Fitting a minibinder to a Streptomyces lipocalin-like protein

The face of a β-sheet poses an awkward chemical problem. At this site on a lipocalin-like domain-containing protein from Streptomyces alkaliterrae, small polar side chains mingle with nonpolar and charged ones. A binder must cover the nonpolar surface while compensating polar groups for the water they lose.

Target sequence: MSWAFDAFVKGRWTVESTTPGKSTLKGTVTVMADGGGNGGFTLVWAREGAPITWSGGYLLRGGHLRIDMHQAPTGMERLTGGEALTVPKEVEEGASLVLPWQPPGHRDTGDGQRLNVTYRNNVLHIVHTERNGSESVHVCTRAT

Starting minibinder, 63 residues: MLTFEELKKRLEEPLEKYGIELKSKGKFYYFKNKKTGQKAYFPKKLASEENIEEMKKLIKMLV

All structures and binding effects described here are inferred by computation, not measured. Each mutant is made from the best design so far, called the reference, and compared with it. Swaps always refer to binder residues. The first reference is the starting design, which cannot be placed reliably on the target.

1. Y41W, in the binder's third strand, is predicted to diminish binding. Tryptophan replaces the phenol ring with a larger indole, but neither design settles into a dependable position on the target, so contacts cannot explain the result. Y41 stays.

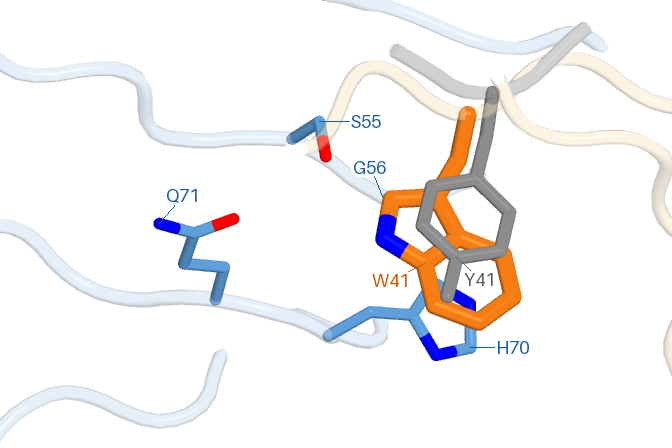
Y41W beside target S55, G56, H70 and Q71, with the old side chain in gray, the new one in orange and target residues in blue. Dashes in these pictures mark polar contacts in a single prediction; the text counts only contacts that most of the models share.

2. L62A, near the end of the second helix, is expected to hurt. Alanine suits a helix but has much less nonpolar surface than leucine. With the docking uncertain before and after, it is unclear whether that loss is the cause. The starting design remains the reference.

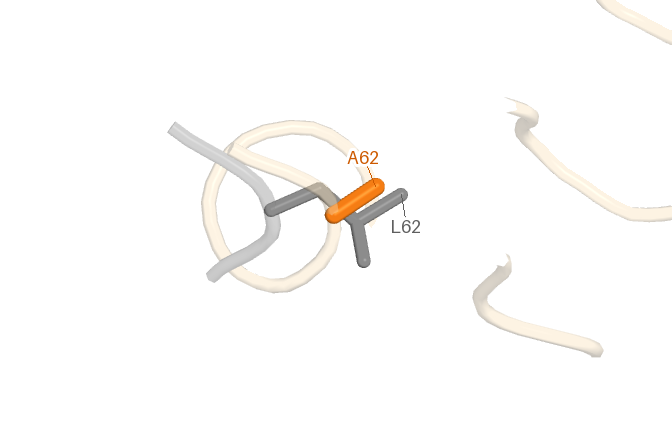
L62A, with the old binder laid onto the new pose and no target residue near enough to draw.

3. With S48T in a loop and L58I in the second helix, computed binding goes up. The binder now takes a defined position, in which I58 rests against target T30 and T42 while binder T48 makes no lasting contact. Isoleucine branches close to the backbone and may fit well against the threonine methyl groups, although neither swap is tested alone. Both enter the reference.

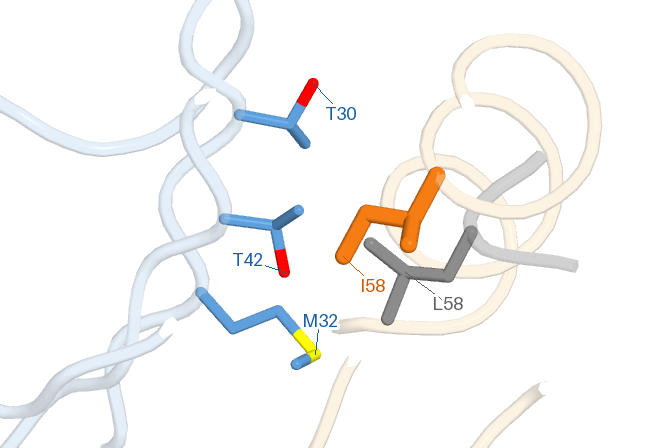
L58I with target T30, M32 and T42.

4. E54Q, in the second helix, is predicted to destabilize the complex severely. Binder E54 lies against target K10, G11, T30 and M32, whereas the mutant has no reliable placement. Glutamine is nearly the same size as glutamate but neutral, which suggests that the negative charge matters here, perhaps through attraction to target K10. E54 is retained.

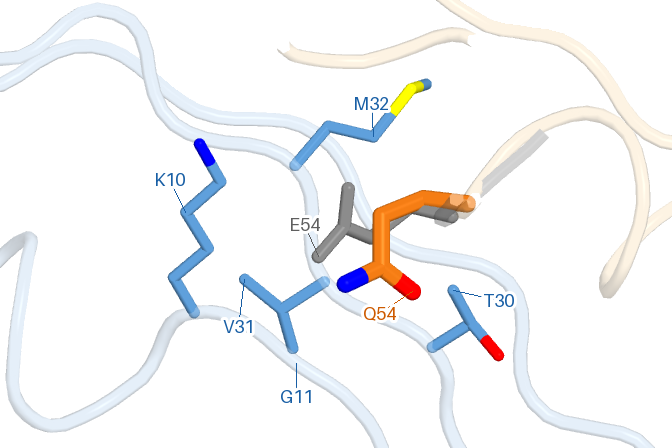
E54Q among target K10, G11, T30, V31 and M32.

5. K32V, in the second strand, is expected to help. Neither side chain touches the target consistently, so the contacts offer no explanation. Valine generally favors β-strands and may steady the binder's own fold. The swap is carried forward.

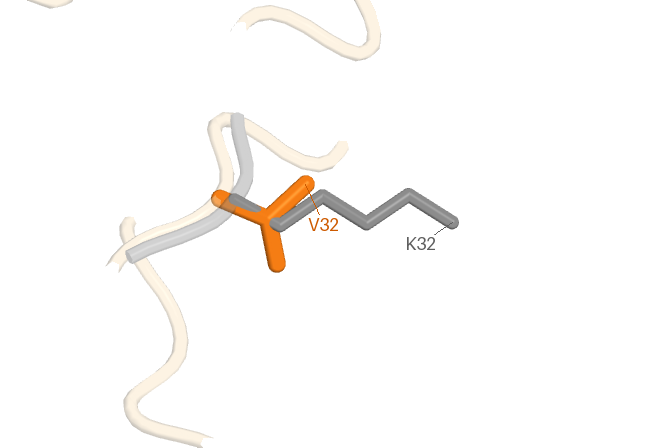
K32V, with no target residue close enough to show.

6. K57E reverses a charge on the second helix and is predicted to boost binding. The lysine lay against target R12, putting like charges together. Glutamate forms a salt bridge with that arginine and also touches target T30, while binder E54 gains a salt bridge to target K10. Turning repulsion into attraction probably accounts for the gain, and this mutant becomes the reference.

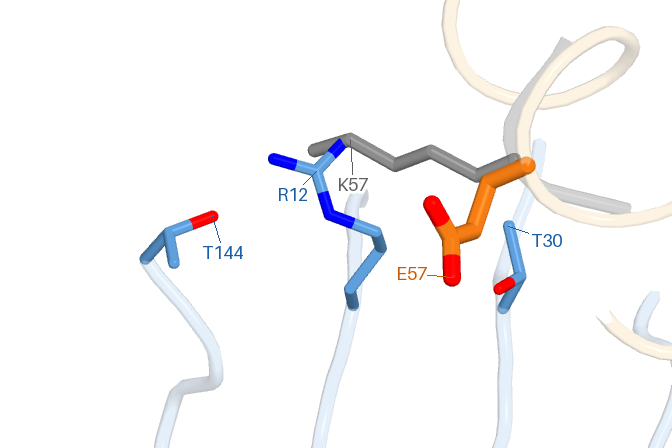
K57E alongside target R12, T30 and T144.

7. E54Q is made again, now with E57 present, and computed binding falls sharply. Glutamine still touches target M32 and hydrogen-bonds to the backbone of target V31, but the salt bridge to K10 and the packing against K10, G11 and T30 are gone. Elsewhere, binder E50 and N51 lose their hydrogen bonds to target K10 and A33, and binder A40 leaves target T42. New contacts from binder Y41 to target H70 and binder L46 to target A33 apparently cannot compensate. The charge again seems important, and the reference keeps E54.

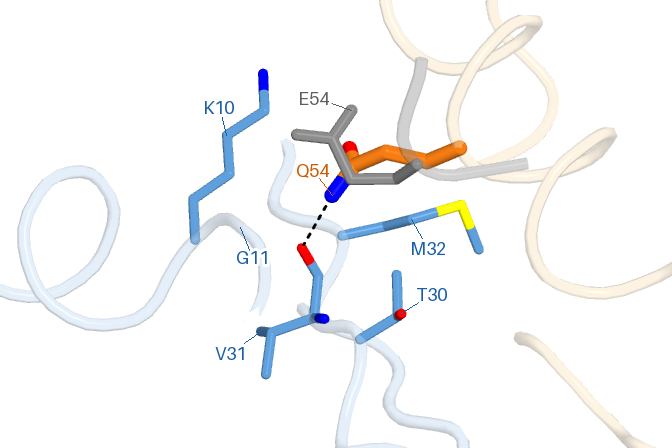
E54Q in the E57 background, with target K10, G11, T30, V31 and M32.

8. Together, K39R in the third strand and L46Y in the following loop are expected to hurt badly. Binder K39 only grazes target T53 and S55, while binder L46 nestles against target M32, D34 and G39. The mutant no longer docks in a well-defined way. A rigid tyrosine ring may be too bulky for the leucine's place, but the arginine could share the blame. Both swaps are dropped.

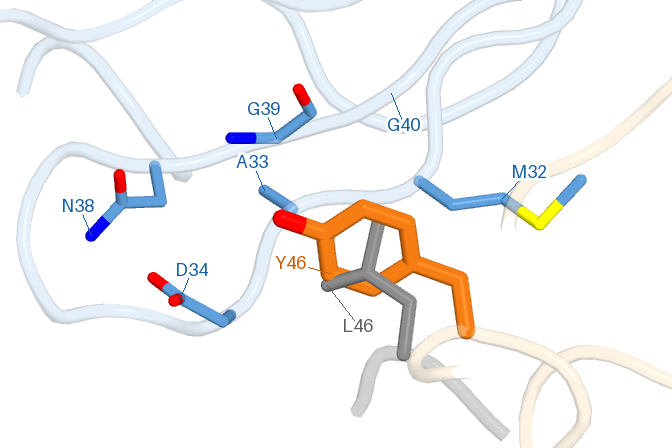
L46Y with target M32, A33, D34, N38, G39 and G40.

9. F42Y, in the third strand, is predicted to diminish binding greatly. Either ring touches target M32, but with the added hydroxyl the binder shifts. Binder F28 moves from target H70 to G39, and binder Q38 trades its hydrogen bonds with target T53 and the P51 backbone for bonding to the T53 backbone. The backbone of binder K39 gains a hydrogen bond to target S55. A polar tip may be hard to accommodate in this nonpolar spot, and F42 stays.

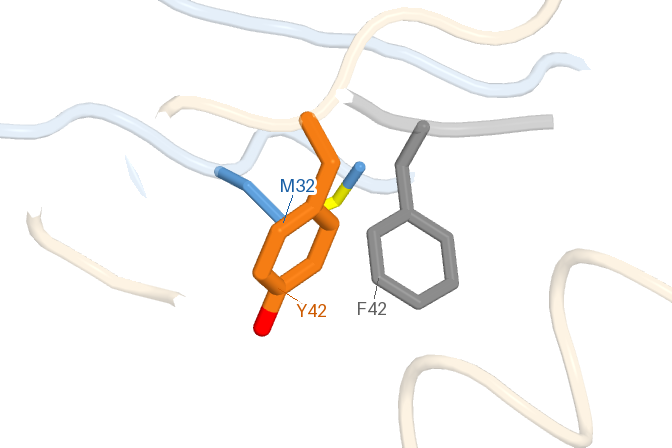
F42Y next to target M32.

10. Computed binding goes down with the loop swap K45Y and the second-helix swap M61Y. Binder Y45 rests on target D34 and N38, where lysine only brushed N38, and binder L46 gains contact with target A33. However, binder M61 had stretched across target T28, V29, T30, T42 and V44. Of these, Y61 keeps only T28, turning to touch and hydrogen-bond with target R12. Losing the methionine's broad coverage is a plausible cause, though the swaps are not separated. Neither is kept.

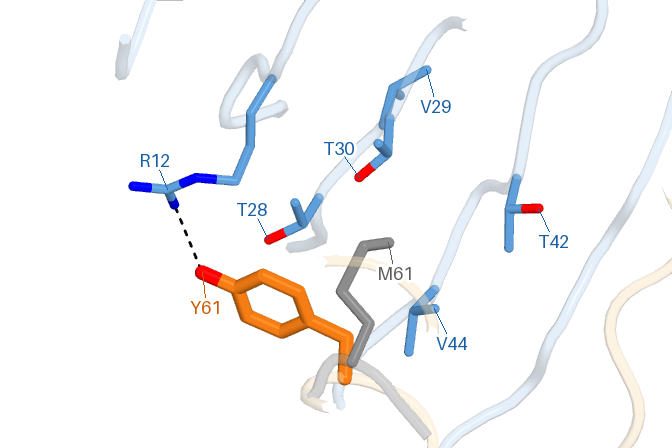
M61Y with target R12, T28, V29, T30, T42 and V44.

11. L46R in the loop and E54R in the second helix are predicted to destabilize the complex greatly. In the reference, L46 covers target M32, D34 and G39, and binder E54 pairs with target K10. The mutant cannot be positioned with any certainty. One arginine replaces a nonpolar packing residue and the other brings positive charge toward a lysine, so either could be responsible. The reference is unchanged.

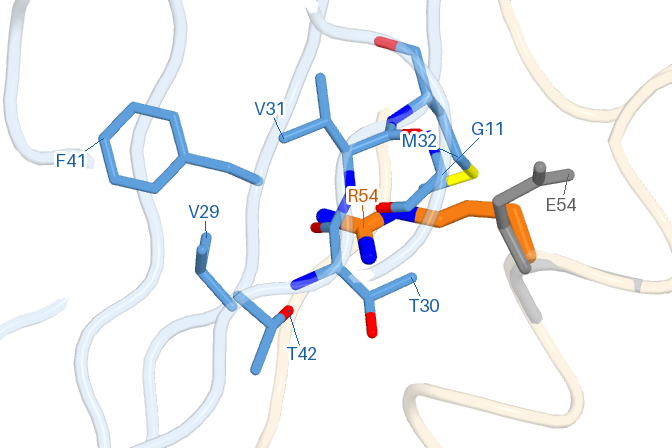
E54R, with the mutant laid onto the earlier design's pose, near target G11, V29, T30, V31, M32, F41 and T42.

12. E6Q in the first helix, combined with K45R in the loop, is predicted to stabilize the complex. Binder position 6 has no persistent target contact in either form. Where K45 only skimmed target N38, R45 makes a salt bridge with target D34, perhaps thanks to its longer reach and broad charged group. That may contribute, but an indirect effect of Q6 cannot be excluded. Both swaps join the reference.

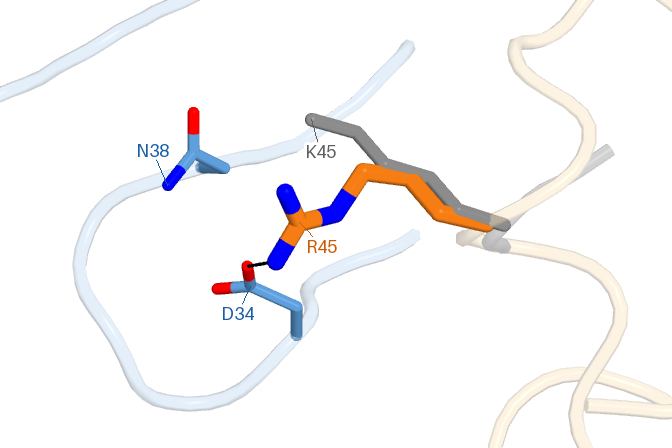
K45R beside target D34 and N38.

13. P43N in the third strand and K56I in the second helix are expected to help. Binder P43 touched target H70, whereas N43 has no regular partner, and binder position 56 has none before or after. Binder L46 does gain contact with target A33. The contacts explain little, though removing a proline could ease the strand's backbone geometry. The pair is carried forward, with the credit unassigned.

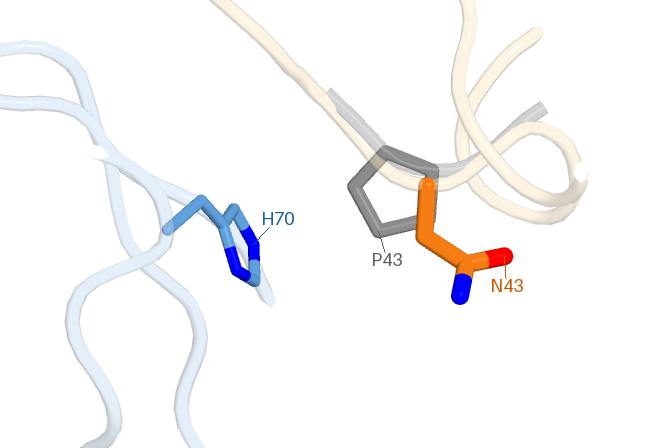
P43N near target H70.

14. K25E, in the first strand, leaves computed binding about the same. Neither lysine nor glutamate engages the target steadily here. Unlike position 57, this one has no charged partner across the interface, which may be why reversal matters so little. The reference keeps K25.

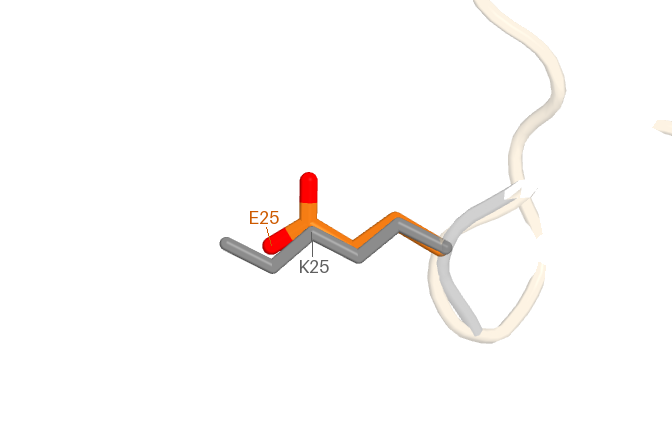
K25E, with no target residue within drawing distance.

15. N51W, early in the second helix, is expected to hurt severely. The asparagine sits against target M32 and hydrogen-bonds to the backbone of target A33, but with tryptophan no trustworthy arrangement of the complex emerges. The large indole probably cannot fit where a small amide approaches the backbone so closely. N51 stays.

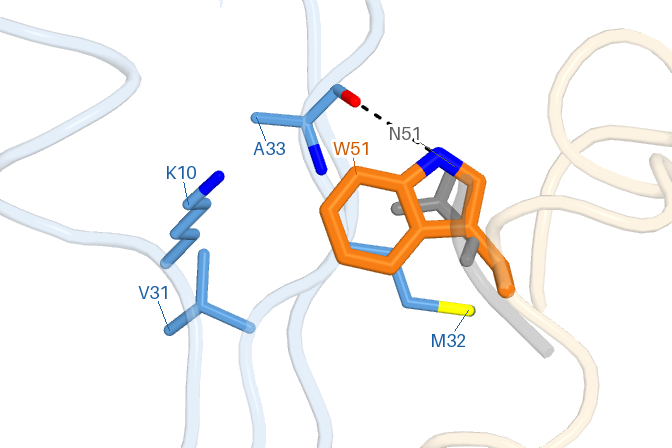
N51W with target K10, V31, M32 and A33.

16. The loop swap L46M is predicted to make little difference to binding. Methionine keeps the leucine's contacts with target M32, A33, D34 and G39 and adds N38 and G40, while binder M55 loses touch with target M32. These changes may offset each other, and either aliphatic side chain seems acceptable. L46 remains in the reference.

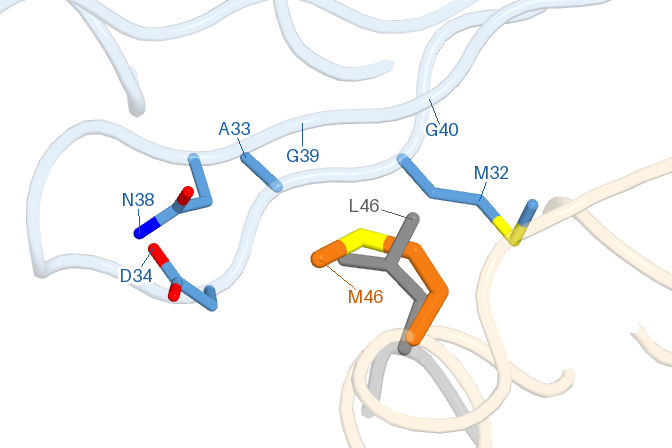
L46M among target M32, A33, D34, N38, G39 and G40.

17. Pairing R45Q in the loop with L62F in the second helix is predicted to diminish binding. In the current reference, R45 rests against target N38, without its earlier salt bridge, and glutamine makes only glancing contact with target D34 and N38. Binder L62 just reaches target T53, a contact that phenylalanine does not maintain. Losing positive charge near target D34 could matter, as could the bulkier ring. Both swaps are discarded.

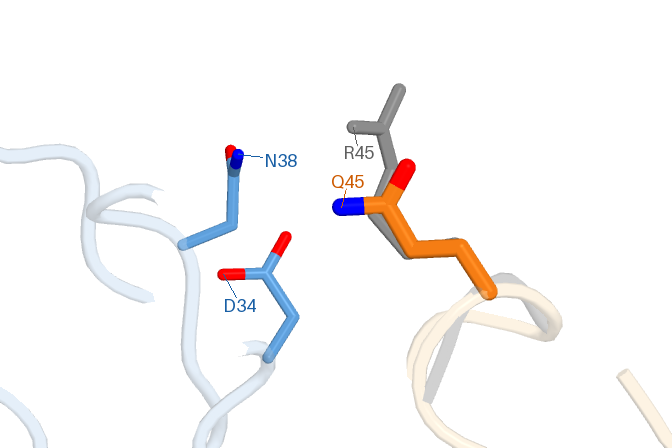
R45Q beside target D34 and N38.

18. With F42W in the third strand, computed binding drops steeply. Phenylalanine lies against target M32, while the tryptophan mutant lacks a well-defined binding position. Taken with F42Y, this suggests a closely fitted space that tolerates little added size or polarity. F42 is retained.

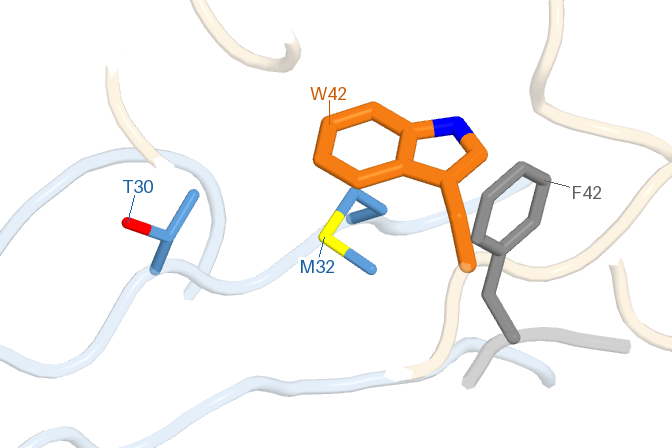
F42W with target T30 and M32.

The best design overall is mutant 13, which carries E6Q, K32V, P43N, K45R, S48T, K56I, K57E and L58I. It is predicted to bind far better than the starting design, and its interface is modelled with confidence.

Final sequence: MLTFEQLKKRLEEPLEKYGIELKSKGKFYYFVNKKTGQKAYFNKRLATEENIEEMIEIIKMLV

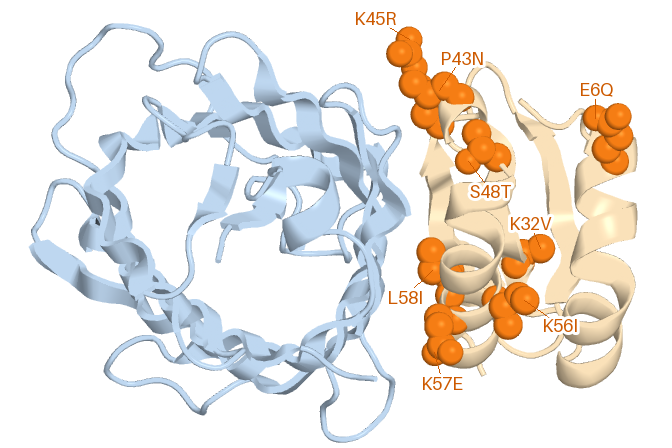
The whole final complex, with the target in pale blue, the binder in pale orange and side chains that differ from the start as orange spheres.

The predictions favor a binder that surrounds target M32, here with F42, L46, N51, E54 and M55. Among the residues tried, they prefer phenylalanine at binder position 42, leucine or methionine at 46, and the small amide of asparagine at 51. Farther along the helix, nonpolar I58 and M61 cover the sheet around target T30 and T42. The target's K10 and R12 are best met by glutamates at binder positions 54 and 57, while arginine at 45 appears to suit the region around target D34 and N38, on the evidence of paired swaps only.

Hydrogen bonds involving backbone atoms also support the modelled interface, linking binder Q38, Y41 and E50 to target P51, S55 and K10, respectively. The binder's aromatic F28 and Y41 lie against target H70, and its small A40 against target T42.

The predictions argue against removing the negative charge at binder position 54, placing lysine opposite target R12, or enlarging the side chains at 41, 42 and 51. Less certainly, they disfavor tyrosine or arginine at 46 and tyrosine at 61. Overall, they favor closely fitted nonpolar packing bordered by complementary charges.